Client: What are we starting from, and how does it sit?

Consultant: The target is an archaeal PadR family transcriptional regulator: MSNSDRIGRVQEGLTPSDRISSYRGHLKMALLRCLMERDMHGLEMINRMEEITSGDWRPSPGSVYPQLQEFERKGLIRRVGTSGRPVNFTLTGKGKRTFKTLRERMNNYMVFIRWITGQ

The starting design is a 94-residue minibinder: DDDDDDDDDINWFLGFLQFMLIKDIIAFSDLSKDDKKKAQKLLSSFEKDSGFPFDDFDLDAFEDLAKEIEDIMSDKDRKKFKKLLKKGFKLIFQ

In silico complex, binder last:
Amino acid sequence: MSNSDRIGRVQEGLTPSDRISSYRGHLKMALLRCLMERDMHGLEMINRMEEITSGDWRPSPGSVYPQLQEFERKGLIRRVGTSGRPVNFTLTGKGKRTFKTLRERMNNYMVFIRWITGQ
Amino acid sequence: DDDDDDDDDINWFLGFLQFMLIKDIIAFSDLSKDDKKKAQKLLSSFEKDSGFPFDDFDLDAFEDLAKEIEDIMSDKDRKKFKKLLKKGFKLIFQ
């Protein structure tokens, strides 16, 4: 088990920094994906990403909230709910269209990845 | 500002895919162990210096990074990397 775990990490060529960098690059799409499921506040999105990755990725509030502010500035999401409670975000129509376009590009990317890995 | 919203909204993700294309070719192709190691070290430096991920689709930055990686590779791996990069770019970005 321990030797197999070591060999697996070496074979994948991933360090903790490389893994963190990869998940940060996915953060934008992951946040929009959460809101495609339902309206959420920031902590719910963080918990959702941790849950889906079985604990491998829990993005920090310091990474997540600035990104949500940027999405709000661009009109992709808006706040819903009452003042003084955790504020939910919802996708706008623009946000939904943007996510669908991003999903299409990711699908094309996955065709290449499946080909290069022999899948 | 309002007139080009769709392009701006997509370009940060396309910039991310540009970088991931290079990283995944290095990780998953049959390049030599030595060249993969050198390329991964260069990618780590680039991330620190350039404020990864790309926030915009930038063909010049993509070509510059690809050239830096090509320059550290053996001739055999350089040709292989270039071929895979061209194929992946066409598939993803058309």
């Amino acid at each position: 088990m321990s030797n197999s775990d070591r060999i697996g990490r070496v074979q994948e060529g991933l360090t903790p920094s490389d893994r963190i960098s990869s998940y940060r690059g996915h953060l934008k799409m992951a946040l929009l994906r959460c809101l495609m499921e339902r309206d959420m506040h920031g902590l719910e999105m963080i918990n959702r990403m941790e849950e889906i990755t079985s604990g491998d990725w829990r993005p920090s509030p310091g990474s997540v909230y600035p990104q949500l502010q940027e999405f709000e500035r661009k009109g992709l999401i808006r706040r819903v709910g009452t003042s003084g409670r955790p504020v939910n975000f919802t996708l706008t129509g623009k946000g939904k269209r943007t996510f669908k376009t991003l999903r299409e590009r990711m699908n094309n990317y996955m065709v290449f990845i499946r080909w290069i890995t022999g899948q | 500002d309002d007139d080009d919203d769709d392009d701006d909204d997509i370009n940060w993700f396309l910039g991310f895919l540009q970088f991931m294309l290079i990283k995944d070719i290095i990780a998953f192709s049959d390049l030599s162990k030595d060249d993969k190691k050198k390329a991964q070290k260069l990618l780590s430096s680039f991330e620190k210096d350039s404020g990864f991920p790309f926030d915009d689709f930038d063909l010049d930055a993509f070509e510059d990074l690809a050239k830096e990686i090509e320059d550290i590779m053996s001739d055999k791996d350089r040709k292989k990397f270039k071929k895979l990069l061209k194929k992946g770019f066409k598939l993803i970005f058309q």

All structures and binding effects here come from computation, and none from a laboratory measurement.

The binder's first helix lies along the target, with Trp12, Phe13 and Phe16 against the stretch from target Gly25 to Leu32. Binder Leu17, Met20, Leu21 and Ile25 cover the area around target Tyr109 and Phe112. The binder's fourth helix meets the target between Arg105 and Ile116.

Client: Should I prioritize D5E, F13M and F16Y when choosing which binders to make?

Consultant: No, predicted binding falls sharply, and no reliable arrangement emerges. Binder Phe13 rests against target Met29, Leu102 and Met106, and binder Phe16 against target Gly25 and His26, while binder Asp5 has no lasting contact. Altering the rings probably spoils their fit, though the swaps can't be separated.

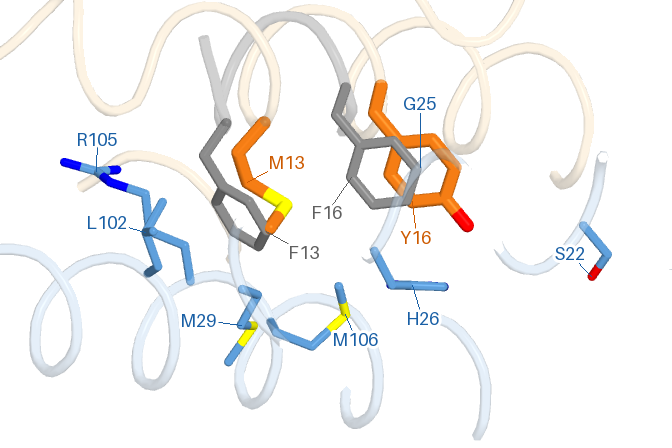
F13M and F16Y near target Gly25, His26, Met29, Leu102 and Met106, with old side chains gray, new ones orange and target residues blue. Each close-up shows one of several predicted models, with close polar atoms joined by dashes; the discussion ignores those that don't recur across predictions.

Client: How would W12L, F13I and D24W change the interaction?

Consultant: They are predicted to weaken it greatly, again leaving no dependable placement. Binder Trp12 and Phe13 lose the broad rings that meet around target Leu102, and binder Asp24 can no longer offer a carboxylate to target Tyr109. Any of these could matter. The starting design remains the parent sequence.

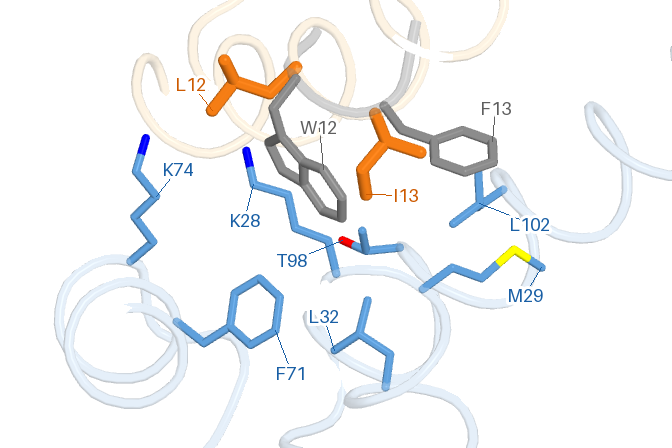
W12L and F13I beside target Lys28, Met29, Phe71 and Leu102.

Client: Is the variant with D9E, E47R and L84F predicted to bind less well than the parent sequence?

Consultant: No, better binding is predicted, and all three carry forward. Binder Asp9 pairs with target Lys94. In a shifted pose, the longer Glu9 instead forms salt bridges with target Lys28 and Lys74 and leans on Phe71, despite nearby Glu70. Binder Phe84 keeps leucine's contacts with target Trp115 and Ile116, and binder Arg47 has no steady partner. Glu9's reach is a plausible contributor, but it isn't isolated.

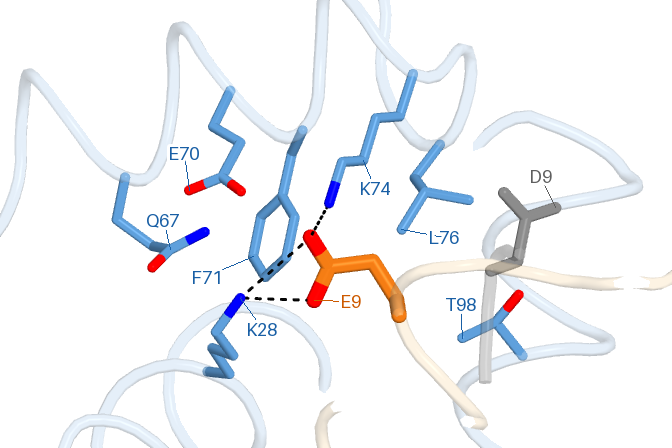
D9E among target Lys28, Glu70, Phe71, Lys74 and Leu76.

Client: Do L21A and I92R reduce how well the binder is predicted to hold on?

Consultant: Yes, the predicted hold is reduced, so both are dropped. Binder Ala21 still touches target Phe112 and gains a backbone hydrogen bond to Tyr109, but offers less surface. Binder Arg92 stays on target Tyr109 while losing isoleucine's Phe112 contact and backbone bond to Arg105. The pose shifts, perhaps because this aromatic patch is less well covered.

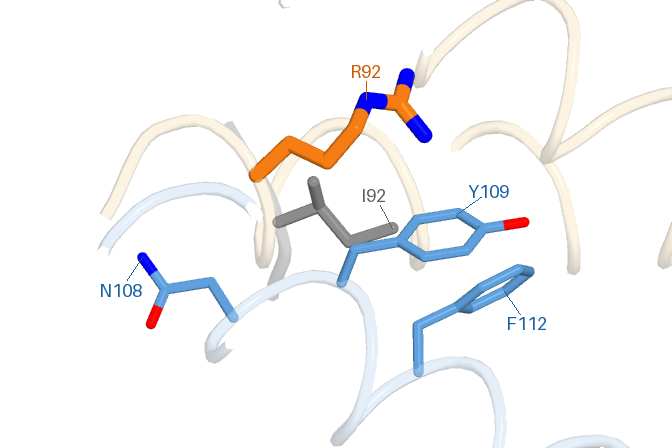
I92R beside target Asn108, Tyr109 and Phe112.

Client: Is predicted binding worse or better with W12D and L91F?

Consultant: Worse, in the prediction. Binder Trp12 now lies across target Arg24, Gly25 and Lys28, whereas aspartate keeps only a salt bridge to Lys28. At binder 91, phenylalanine trades leucine's contact with target Phe112 for Asn108 and Val111. A charge pair may be a poor substitute for tryptophan's broad face. Neither swap is kept.

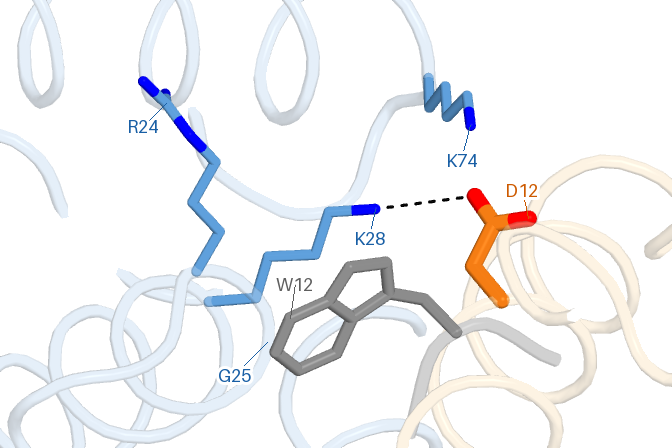
W12D beside target Arg24, Gly25, Lys28 and Lys74.

Client: Were the binder to carry D7S and E9K, how would it fare?

Consultant: Likely worse than the parent sequence, the predictions say. Binder Ser7 loses aspartate's hydrogen bond to target Thr98. Binder Lys9 abandons target Lys28 and Lys74 and, as the pose moves, lands beside target Lys94. A positive charge presumably sits badly among these lysines.

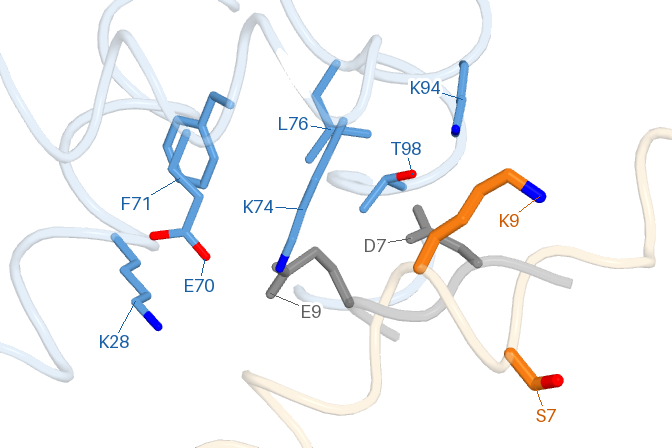
E9K and D7S with target Lys28, Lys74, Lys94 and Thr98.

Client: Should I prioritize F16N and L21I?

Consultant: No, predicted binding falls a long way. Binder Phe16 covers target Gly25, where the absence of a side chain leaves room for a ring, and Asn16 makes no lasting contact. Binder Ile21 keeps target Phe112 and adds Tyr109. With the pose shifting and binder Trp12 also leaving target Gly25, the missing ring is the likelier cause.

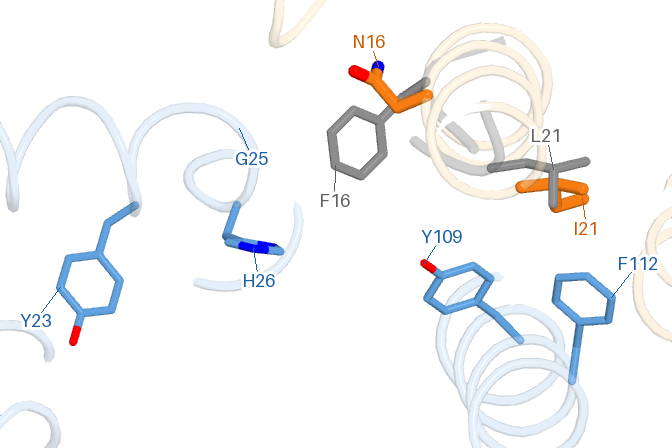
F16N and L21I with target Gly25, His26, Tyr109 and Phe112.

Client: How would D8Y, F16R and F19I change the interaction?

Consultant: They are expected to weaken it. Binder Arg16 only grazes target Ser21 and Gly25, and binder Tyr8 merely brushes target Lys74, against which aspartate rests. Binder 19 has no steady contact either way. This again suggests that position 16 suits phenylalanine, and the parent sequence stands.

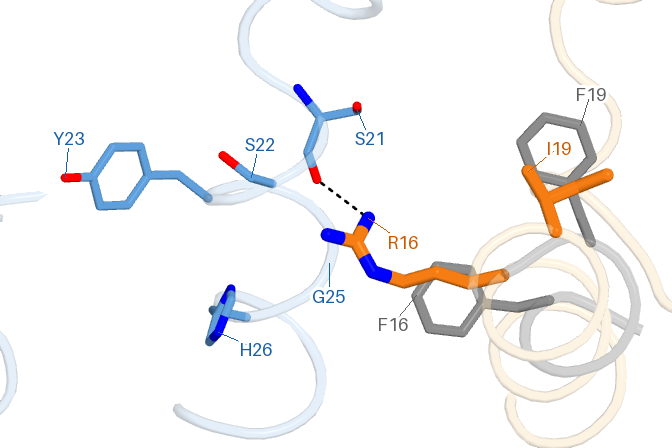
F16R and F19I near target Ser21, Tyr23, Gly25 and His26.

Client: Would the variant with D1R and E9I be expected to bind less well?

Consultant: No, comparable binding is predicted, and neither swap is adopted. Binder 1 has no stable partner before or after. Binder Ile9 loses the salt bridges but still lies against target Lys28, Phe71 and Lys74, while binder Asp8 picks up a bridge to Lys74. Position 9 apparently needs no charge when packing and a neighbor compensate.

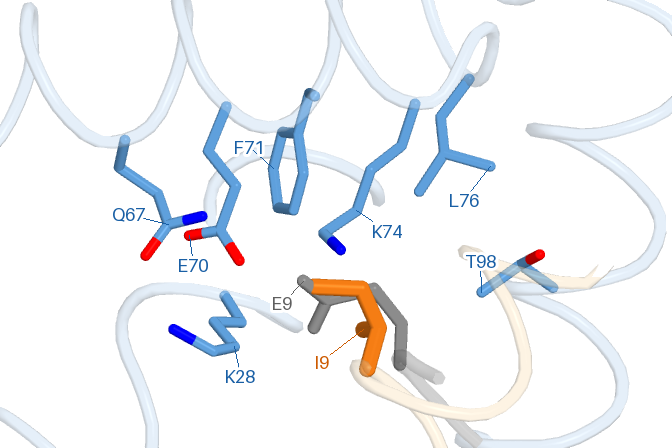
E9I among target Lys28, Glu70, Phe71 and Lys74.

Client: Do I25P and F93L reduce the binder's modelled hold?

Consultant: Yes, the predicted hold drops steeply, with no credible pose left. Binder Ile25 nestles against target Phe112 and Ile116, while binder Phe93 only skims target Arg105. Proline lacks the backbone hydrogen a helix needs, so it may distort the binder's main contact helix.

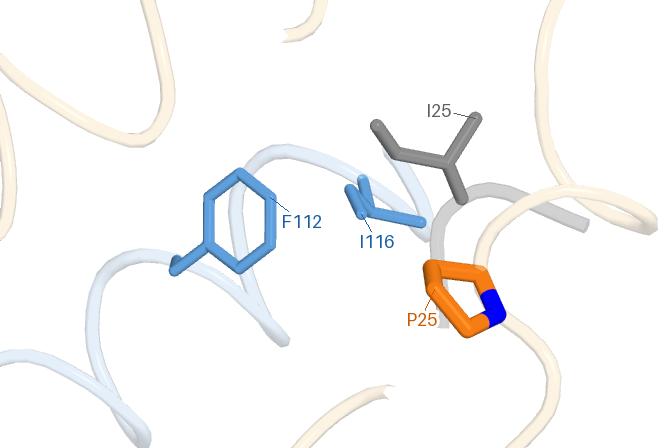
I25P beside target Phe112 and Ile116.

Client: Is computed binding worse or better with D2K and L21I?

Consultant: Predicted to be better, and both join the parent sequence. Binder 2 has no lasting contact as either residue. Binder Ile21 spans target Tyr109 and Phe112, where leucine meets only Phe112, and binder Leu91 gains a backbone bond to target Asn108. The branched side chain plausibly fits these rings better, though the charge change could contribute. This also points to F16N as the trouble in the earlier pairing.

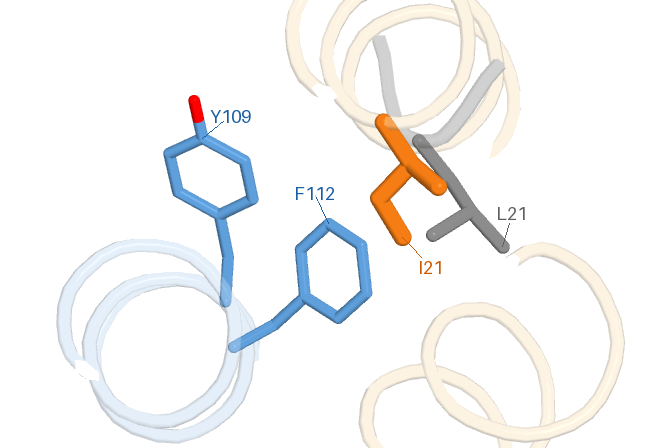
L21I beside target Tyr109 and Phe112.

Client: Were the binder to carry K2P, F54A and I92V, how would it fare?

Consultant: Likely on par, by prediction, so nothing changes. Binder Val92 preserves the Tyr109 contact and backbone bond to Arg105 on the target, adding a bond to Asn108. Binder 54 just brushes target Arg24 as either residue, and binder 2 stays unengaged. A slightly smaller branched residue seems sufficient at 92.

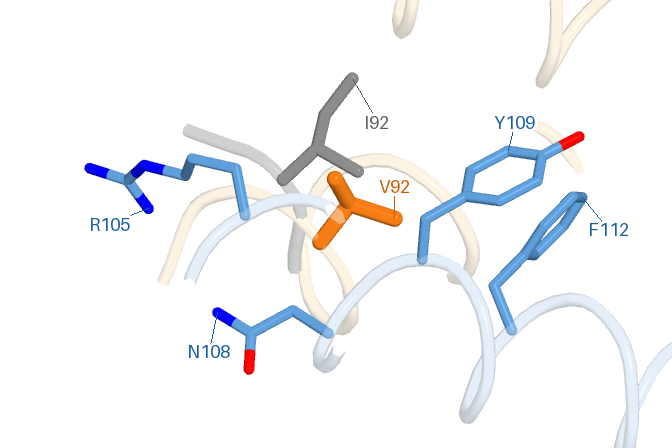
I92V with target Arg105, Asn108, Tyr109 and Phe112.

Client: Should I prioritize K2V and L91V?

Consultant: There is no particular reason to, as predicted binding is about unchanged. Binder Val91 loses target Phe112 but keeps Val111 and the backbone bond to Asn108. Binder 2 still has no partner, and its lysine appears dispensable. The parent sequence stays.

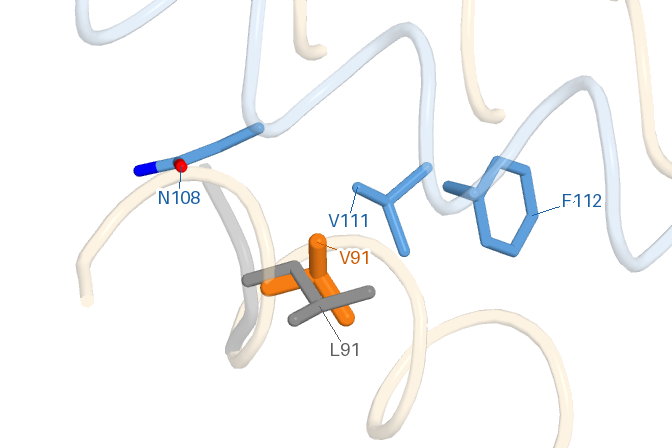
L91V beside target Asn108, Val111 and Phe112.

Client: How would K2Q and I21Y change the interaction?

Consultant: They would weaken it, according to the predictions. Binder Tyr21 still meets target Tyr109 and Phe112, even adding a backbone bond to Tyr109, while binder Phe16 loses target His26. Binder Gln2 makes no steady contact. The contacts don't clearly explain the decline, though tyrosine may be too bulky.

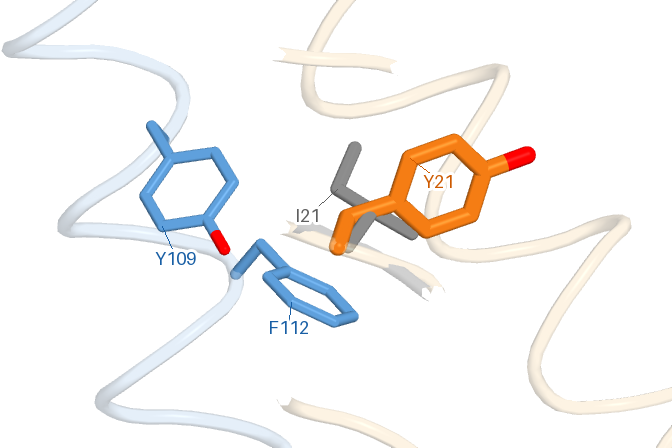
I21Y beside target Tyr109 and Phe112.

Client: Is the variant with I10H and Q94E predicted to bind less well?

Consultant: Yes, the predictions point to much weaker binding. Binder Ile10 sits against target Thr101, which histidine only grazes. Binder Glu94 loses glutamine's faint contacts with target Glu104, Arg105 and Asn108. The pose shifts, and binder Glu9 loses its bridge to target Lys28. A polar ring may fit poorly at 10, or the added acid may be repelled by target Glu104.

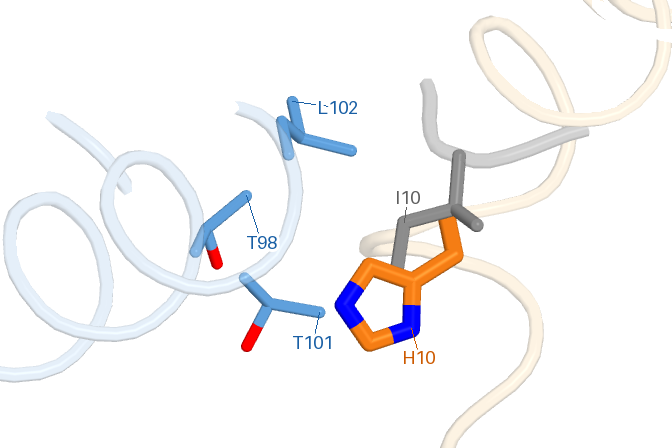
I10H near target Thr98, Thr101 and Leu102.

Client: Do R47E and F54N reduce the binder's predicted hold?

Consultant: No, the predicted hold becomes firmer, and both are kept. In the current parent sequence, binder Arg47 bonds to target Ser17, Asp18 and Ser21. Restoring glutamate gives that up for a light touch on target Tyr23. However, binder Asn54 forms hydrogen bonds involving the backbone of target Arg24, which phenylalanine only skims, and binder Lys23 gains one to target Tyr23. Engaging this part of the target's loop may outweigh the loss.

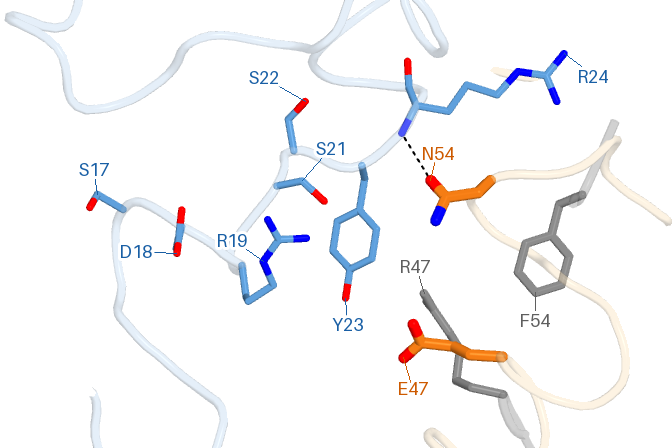
R47E and F54N along target Ser17, Asp18, Ser21, Tyr23 and Arg24.

Client: Is modelled binding worse or better with D5L and I10V?

Consultant: Neither, as predicted binding is about the same. Binder Val10 keeps isoleucine's contact with target Thr101, suggesting that a compact branched residue suffices. Binder Leu5 reaches target Arg97 and Thr98, where aspartate has no steady contact, without evident benefit. Neither carries forward.

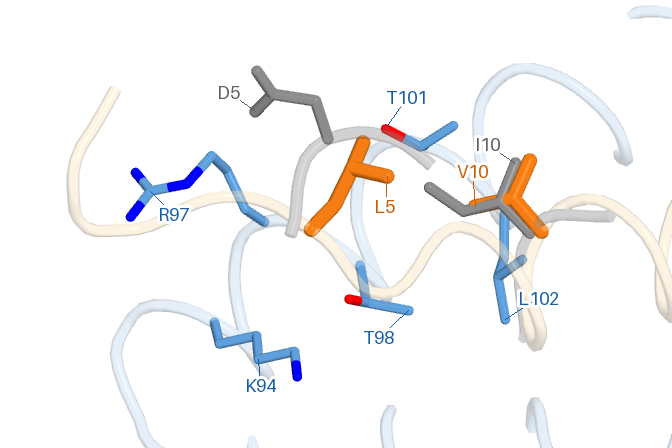
D5L and I10V near target Arg97, Thr98 and Thr101.

Client: Which design comes out best overall?

Consultant: The one carrying D2K, D9E, L21I, F54N and L84F: DKDDDDDDEINWFLGFLQFMIIKDIIAFSDLSKDDKKKAQKLLSSFEKDSGFPNDDFDLDAFEDLAKEIEDIMSDKDRKKFKKFLKKGFKLIFQ

It is predicted to bind far better than the starting design, with a confidently modelled interface.

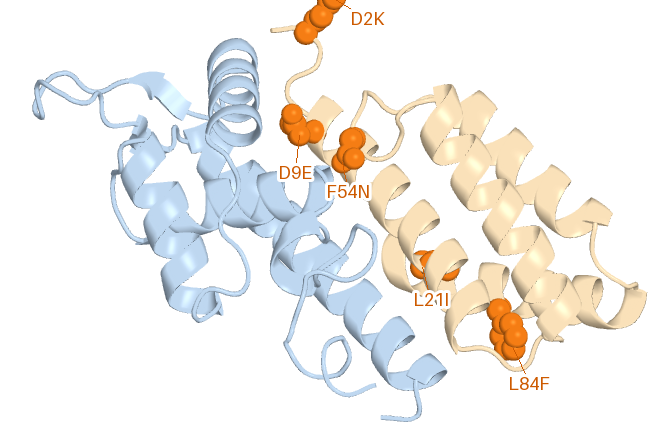
The final complex, with the target pale blue, the binder pale orange and side chains differing from the start as orange spheres.

Client: So what does this target want from a binder?

Consultant: The predictions favor an unbroken first helix presenting binder Trp12, Phe13 and Phe16 around target Gly25, with Phe13 also reaching target Leu102 and Met106. They favor medium-sized nonpolar residues at binder 21 and 25 against target Tyr109, Phe112 and Ile116, especially isoleucine at 21, with binder Asp24 bonding to that tyrosine. Isoleucine or valine suits binder 10 and 92, and leucine or valine suits 91.

At the edges, the favored design has binder Glu9 between target Lys28 and Lys74, though isoleucine is tolerated, and binder Asn54 bonding to target Arg24. Binder 1, 2 and 5 look permissive.

The predictions argue against replacing the first helix's three aromatic anchors, and against lysine at binder 9, histidine at 10, alanine or tyrosine at 21, proline at 25 and arginine at 92. Since every round combines swaps, each preference remains an inference.